Reshaping a minibinder for a plant glucanase

The site on this rosid glucan endo-1,3-beta-D-glucosidase posed a mixed chemical problem. It offered a strand with backbone groups available for hydrogen bonding, a hydrophobic patch beside a helix, an asparagine-rich loop and several basic side chains. A binder had to cover the oily surface without stranding the polar groups around it.

The target sequence was: MSTTTTTTLLLSLLVLHYLSEIPTTKPNQTMSTTTTTLLLSLLVLHYLSTTANGIGFNYGTLGNNLPPPLQVVNFLKTQTTVDRIKIFDANPDILRAFADSGIAVTVTVGNGEIVGLTDPKAARRWVSTNIKPFYPRTRINYIAVGNEVIHWGDKVMVANLVPAMKSLYHALLLEGIRDIKVRTSI

The starting 70-residue minibinder was: MSEEILEEALKQVKKLKEFYRKNSGDDDDDDDETAVLKLYAEDGDSDSVVYVLYKKKGKFYYKRVKPDDE

Predicted starting complex, target first:
Amino acid sequence: MSTTTTTTLLLSLLVLHYLSEIPTTKPNQTMSTTTTTLLLSLLVLHYLSTTANGIGFNYGTLGNNLPPPLQVVNFLKTQTTVDRIKIFDANPDILRAFADSGIAVTVTVGNGEIVGLTDPKAARRWVSTNIKPFYPRTRINYIAVGNEVIHWGDKVMVANLVPAMKSLYHALLLEGIRDIKVRTSI
Amino acid sequence: MSEEILEEALKQVKKLKEFYRKNSGDDDDDDDETAVLKLYAEDGDSDSVVYVLYKKKGKFYYKRVKPDDE
Repeated sequence: MSTTTTTTLLLSLLVLHYLSEIPTTKPNQTMSTTTTTLLLSLLVLHYLSTTANGIGFNYGTLGNNLPPPLQVVNFLKTQTTVDRIKIFDANPDILRAFADSGIAVTVTVGNGEIVGLTDPKAARRWVSTNIKPFYPRTRINYIAVGNEVIHWGDKVMVANLVPAMKSLYHALLLEGIRDIKVRTSI
Repeated sequence: MSEEILEEALKQVKKLKEFYRKNSGDDDDDDDETAVLKLYAEDGDSDSVVYVLYKKKGKFYYKRVKPDDE
């Protein structure tokens, strides 16, 4: 039994044991019982949050003769604990393959697109082209704007990073999408 | 990063290595080492790459990424 599985079982047993010990009819202990119940609930939520932390990978397309995306998705779903991927673009074949997979996908705006996406109309076209056809069946959780722009980008690209992110966020809202976050990739 | 997360990451990269080995075509002409994927796990507020799966001359292998500490 893996260390994570053992920890999950022990915590679950401790929570169940403690909950079975809580007296429900002691009026002089109402505040203490309420505080204890809240702390146990917070511990369970914290534990569930930490056990929900999965393994992700940057899914690259470099290399020859690699398995097609749907074959990769089926393997990830059935044989691994991987729960999220990042891609360095918005590749429609990859996005389509991850539809209904339960695996979260981060898409990337390329560095060369940053300046153009400061225009609100361009940002809206980008969202309607690269996101809307796949959302929500493909669980897209982030749009990463740029790749190492602060480290490698020129002065114009860096200056336009935040404006491009704002235009994309607004474009998402205009398309009725509220649960995709816009971030930059260091 | 906890030892539990590192053990989980190793387990997954071994599975991914075997999957790619079994399901990739032959590629004897490729002399360059290619990073096929980078496996990451949460480390505080961000994700840290723990393993990289490589391909060279049709063979797959992984390397652990060691952080640079002062």

Its first helix lay against the target's helix, and its first strand paired with the target's strand. Every structure and every effect of a mutation described here was computed, not measured. Each variant was built on, and compared with, the best design so far, called the template.

The first variant carried K55R, in the binder's second strand, where lysine hydrogen-bonded to the backbone of target N64. It was a better predicted binder and became the template. Arginine kept the bond and also lay against target L66, probably because its longer, flat-ended side chain could serve both roles. Binder E42 also gained a backbone bond to target G54.

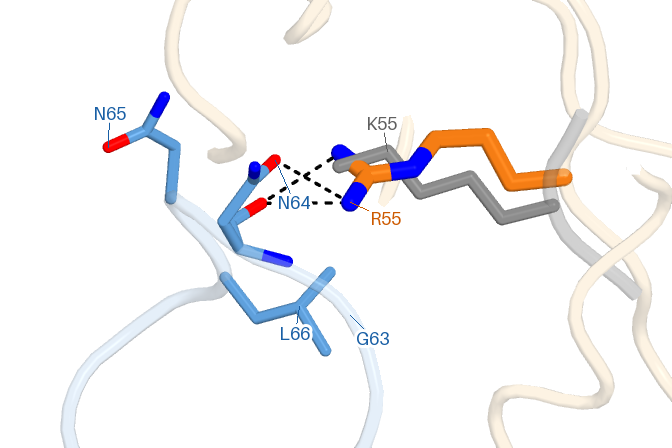
K55R beside target N64 and L66, with the old side chain gray, the new one orange and target residues blue. In every panel, a dashed line is a polar contact in that particular model; the discussion ignores those that don't recur across predictions.

Next came K15Y, D26N, D47R and R55Y together. In the template, helical K15 touched target F75 and bonded to the Q79 backbone, loop residue D26 bonded through its backbone to target N65, D47 formed salt bridges with target R84 and K86, and R55 held the N64 loop. The result was a far poorer predicted binder, with no reliable placement on the target. Putting arginine opposite basic residues may have caused repulsion, though no single mutation could be blamed.

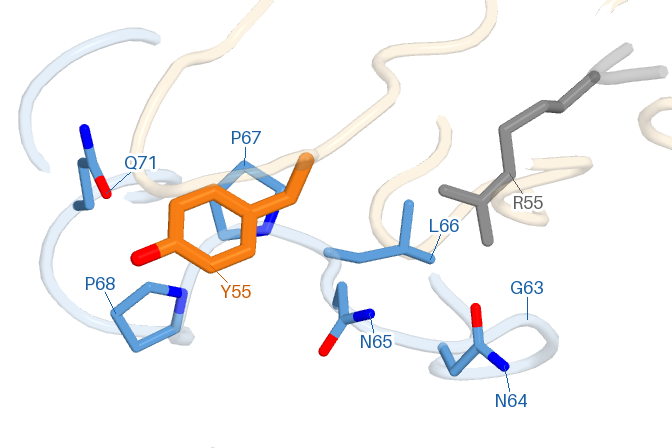
R55Y, overlaid on the template's pose, near target N64, N65 and L66.

L37G and S46P changed a first-strand leucine that rested on target F57 and a loop serine with no lasting contact. This pair made a better predicted binder and was carried forward. G37 only grazed the target, but binder V36 gained a backbone bond to target G60, while P46 met target K86 and bonded through its backbone to N58. The E42 bond to G54 disappeared. Removing bulk may have let the strands pair further, or proline may have steadied the loop.

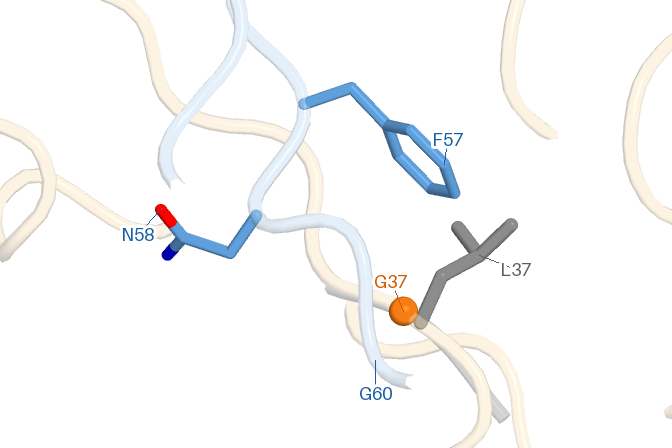
L37G beside target F57, N58 and G60.

Q12N shortened a helical glutamine that touched target T80 and T81 and hydrogen-bonded to the latter. With it came D26K, at a position that now had no stable contact. Predicted binding was about the same, and the template stayed. N12 kept the hydrogen bonds but lost the packing, and K26 made a backbone bond to target N65. The shorter amide apparently sufficed.

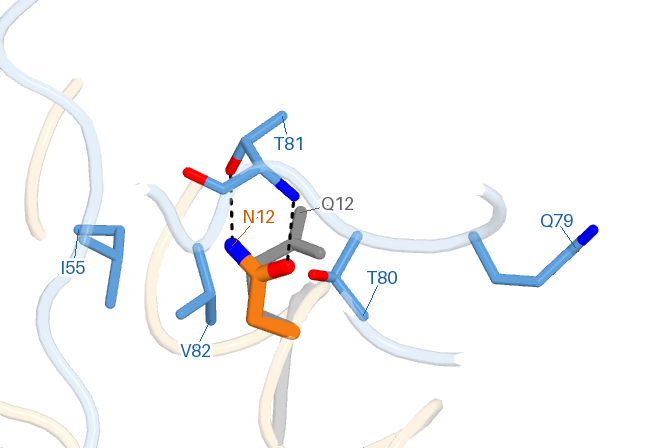
Q12N near target T80 and T81.

Y40W was then paired with V50L. Y40 made a backbone bond to target G56 and lay across G56, F57, N58 and R84, whereas second-strand V50 had no regular partner. The variant was an equivalent predicted binder and was not kept. Tryptophan covered similar ground and hydrogen-bonded to target N58, while L50 stayed out of contact, suggesting that either ring fitted.

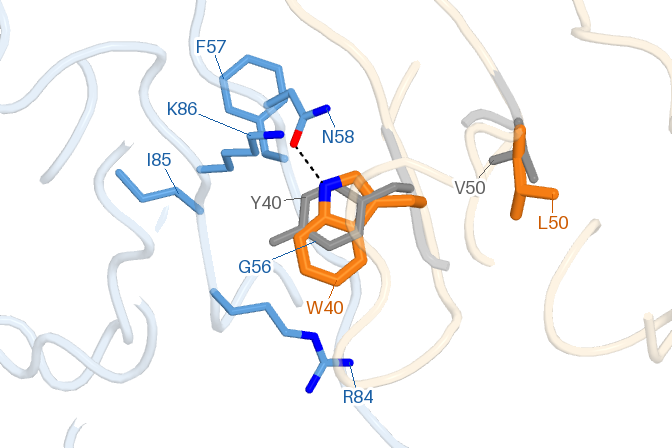
Y40W and V50L, with target G56, F57, N58 and R84.

S24A and A41V altered the binder's loops, where S24 brushed target N65, L66 and P67, and the A41 backbone bonded to target R84. Predicted binding hardly moved, so both were dropped. A24 remained peripheral and V41 kept the backbone bond, although nearby binder residues lost links to target R183 and N58. Those links seemed dispensable.

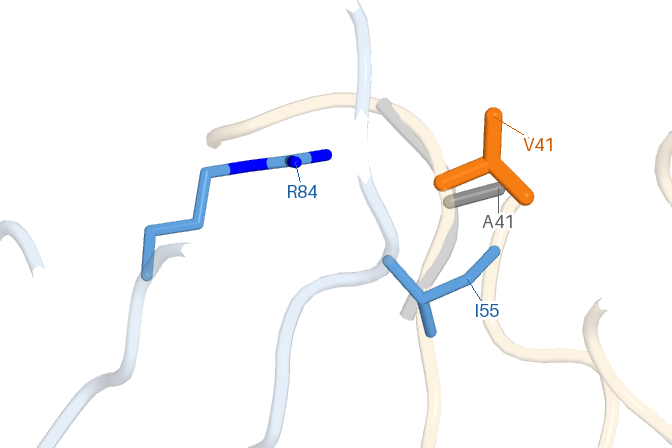
A41V near target I55 and R84.

D27Y replaced a loop aspartate that only skimmed target N64. This was neither a better nor a poorer predicted binder, and it was set aside. The tyrosine found no lasting partner, which probably explained its lack of effect.

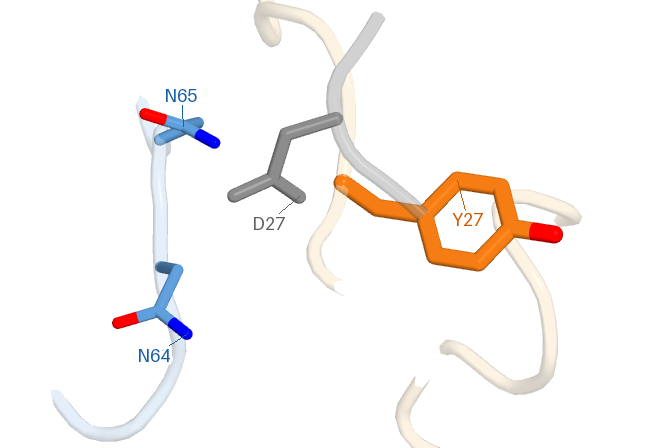
D27Y near target N64 and N65.

Another variant combined I5L, F19Y, Y20S and Y40M. In the helix, I5 grazed target I55, F19 nestled among target P67, Q71, V72 and F75, and Y20 covered target L66 and P67, while Y40 lay across the target's strand. A far poorer predicted binder emerged, and its position could not be modelled with confidence. Losing the rings at 20 and 40, or adding a hydroxyl in the largely hydrophobic site at 19, could each have contributed.

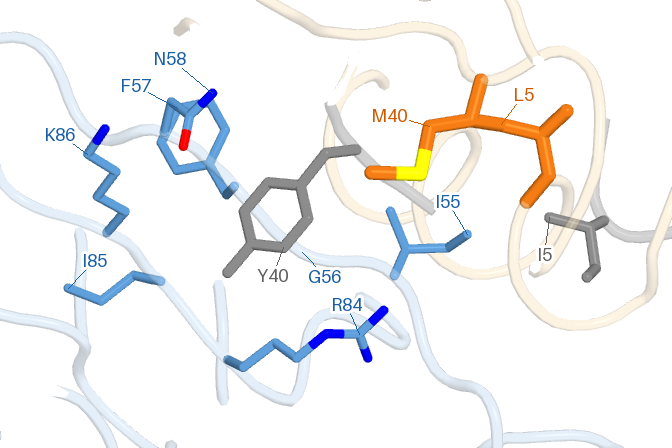
Y40M and I5L, overlaid on the template's pose, with target I55, G56, F57 and R84.

F19V and R55N changed the ring that sat between target P67 and F75 and the arginine that held target N64 and L66. This too was a far poorer predicted binder, lacking any dependable pose. Both replacements were shorter and may have fallen short of their partners, but their effects could not be separated.

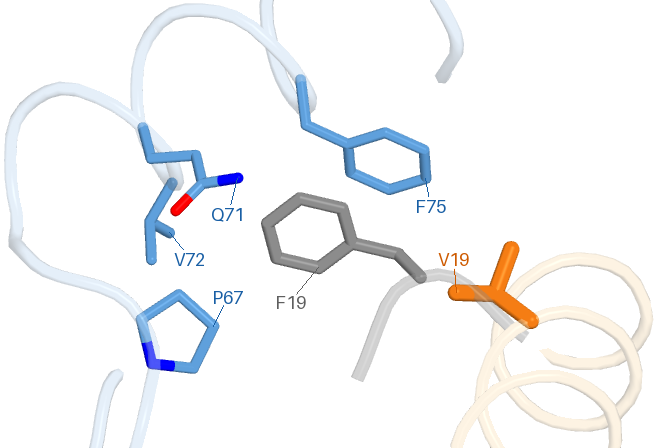
F19V, overlaid on the template's pose, among target P67, Q71, V72 and F75.

G25Q added a side chain to a loop glycine whose backbone bonded to that of target N65. The prediction was essentially unchanged, as was the template. Glutamine made the same bond, which evidently did not require glycine.

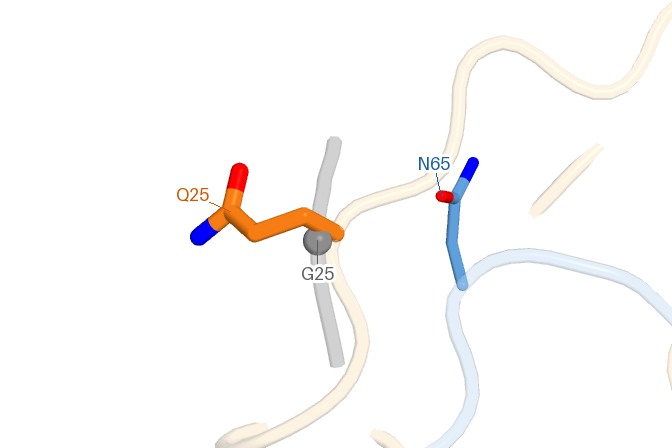
G25Q beside target N65.

L16M and K38N were tried together. Helical L16 leaned on target F57 and F75, and first-strand K38 touched target N58 and paired with its backbone. The outcome was a comparable predicted binder, which was not adopted. Methionine reached the same rings, as might be expected of a similar hydrophobic residue. N38 added a hydrogen bond to target N58, but contacts with target T81 and R84 were lost elsewhere.

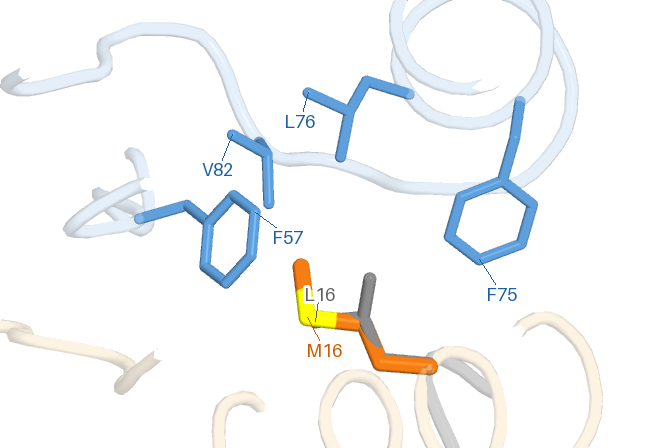
L16M beside target F57 and F75.

K14E, K38A, Y40W and E42P followed. Helical K14 had no steady partner, K38 and Y40 lay along the target's strand, and loop residue E42 only brushed target R84. Together they gave a better predicted binder, the new template. E14 stayed out of contact, and A38 kept only its backbone bond. W40 extended its coverage to target I85 and K86, while P42 settled against target N53, G54 and I55 and made a backbone bond to R84. Binder D47 gained a salt bridge to target R183. Since Y40W had brought no gain alongside V50L, it may have needed the room left by alanine, or proline may have mattered more; no variant settled this.

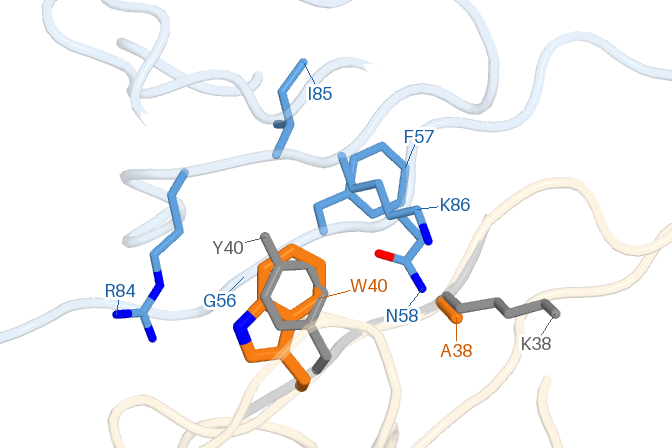
Y40W and K38A, with target N58, R84, I85 and K86.

Q12N returned on its own, in a template whose glutamine touched target I55, T80 and T81 and bonded to the T81 backbone. It yielded a similar predicted binder and was left behind. Asparagine gave up the packing but bonded to both the backbone and side chain of target T81, apparently an even trade.

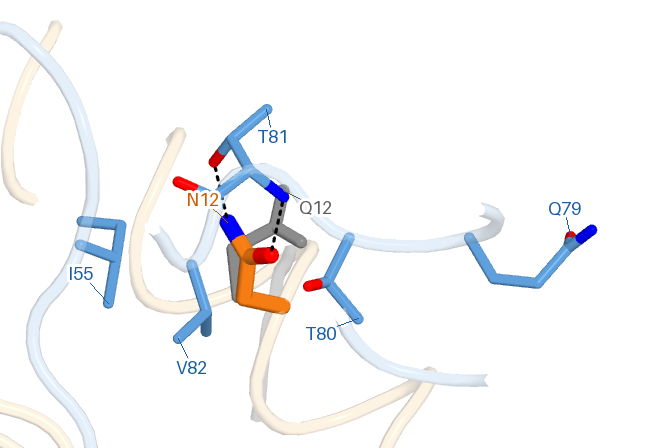
Q12N near target I55, T80 and T81.

E8I replaced a helical glutamate that touched target I55 and hydrogen-bonded to T81. Predicted binding stayed level, so glutamate remained. Isoleucine lay against target N53 and I55, perhaps making up for the lost bond with added packing.

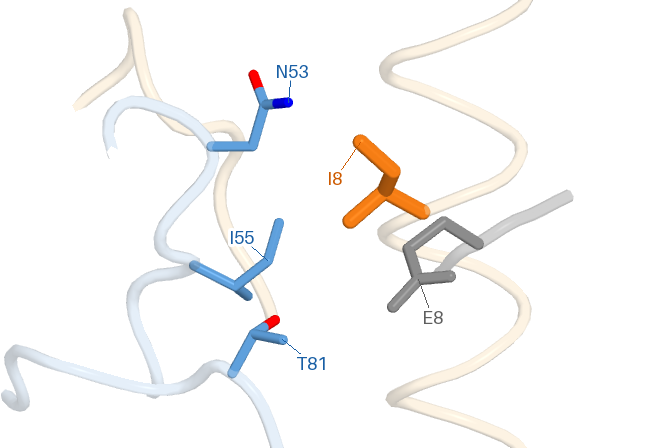
E8I near target N53, I55 and T81.

E8I and Q12N were then combined, changing both helical residues that bonded to target T81. Again the variant was about as good a predicted binder as the template, which stood. N12 held target T81 and touched I55, but I8 made only glancing contact and binder P42 lost its contact with I55. The mutations showed no sign of reinforcing each other.

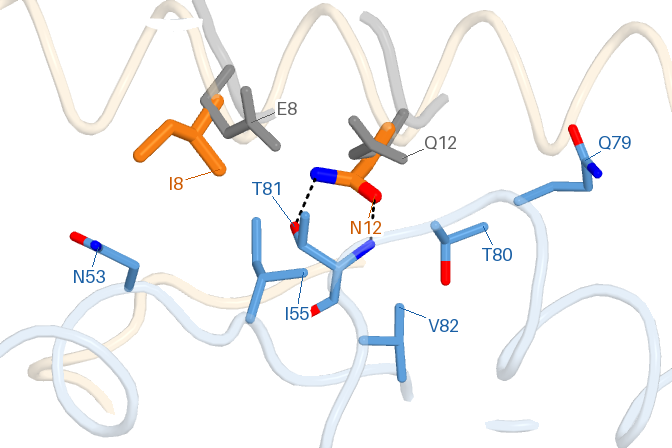
Q12N and E8I, with target N53, I55 and T81.

L16F, F19M, Y20M and D28E changed the helix face covering target F57, F75, P67 and L66, plus a loop aspartate touching target N64. This was a far poorer predicted binder, for which no trustworthy complex was obtained. Crowding at 16 or the exchange of rigid rings for flexible methionines may have spoiled the fit.

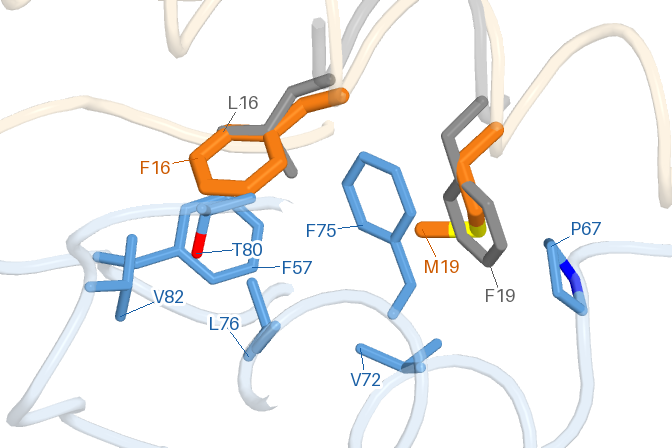
F19M and L16F, overlaid on the template's pose, near target F57, P67, V72 and F75.

A35P changed a first-strand alanine with no consistent target contact. It made no real difference to predicted binding and was not retained. Proline just grazed target L62, probably too lightly to matter.

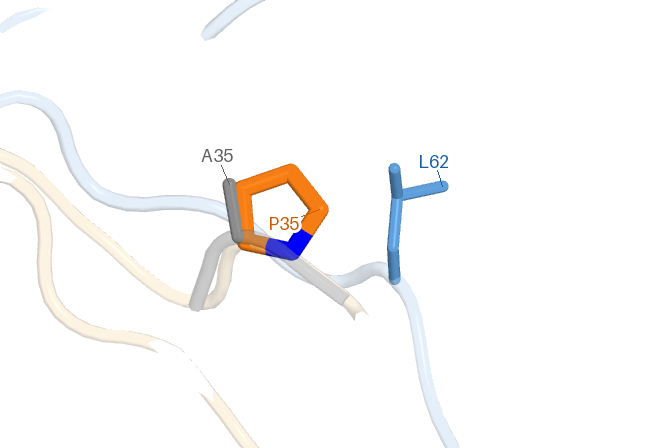
A35P near target L62.

The best design overall carried K14E, L37G, K38A, Y40W, E42P, S46P and K55R. It was a far better predicted binder than the start, with a confidently modelled interface.

Its sequence was: MSEEILEEALKQVEKLKEFYRKNSGDDDDDDDETAVGALWAPDGDPDSVVYVLYRKKGKFYYKRVKPDDE

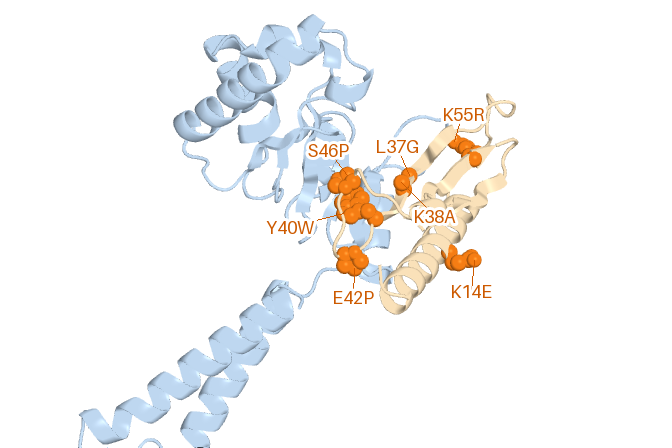
The final complex, with the target pale blue, the binder pale orange and the side chains that differ from the start as orange spheres.

Overall, the predictions favored a binder strand paired through the backbone of positions 36, 38 and 40 with target G60, N58 and G56. The best design had small residues at 37 and 38, a large aromatic at 40 and prolines at 42 and 46, though these arrived in groups. On the helix, the predictions favored leucine or methionine at 16, phenylalanine at 19 and tyrosine at 20 over the target's hydrophobic patch, with an amide at 12 for target T81. Arginine at 55 suited target N64 and L66, and aspartate at 47 complemented the target's basic residues. Binder positions 8, 25, 27 and 35 tolerated change without gain. The changes to avoid were replacing F19, Y20 or R55, or reversing the charge at 47: every variant that did so was a far poorer predicted binder, although each also carried other mutations.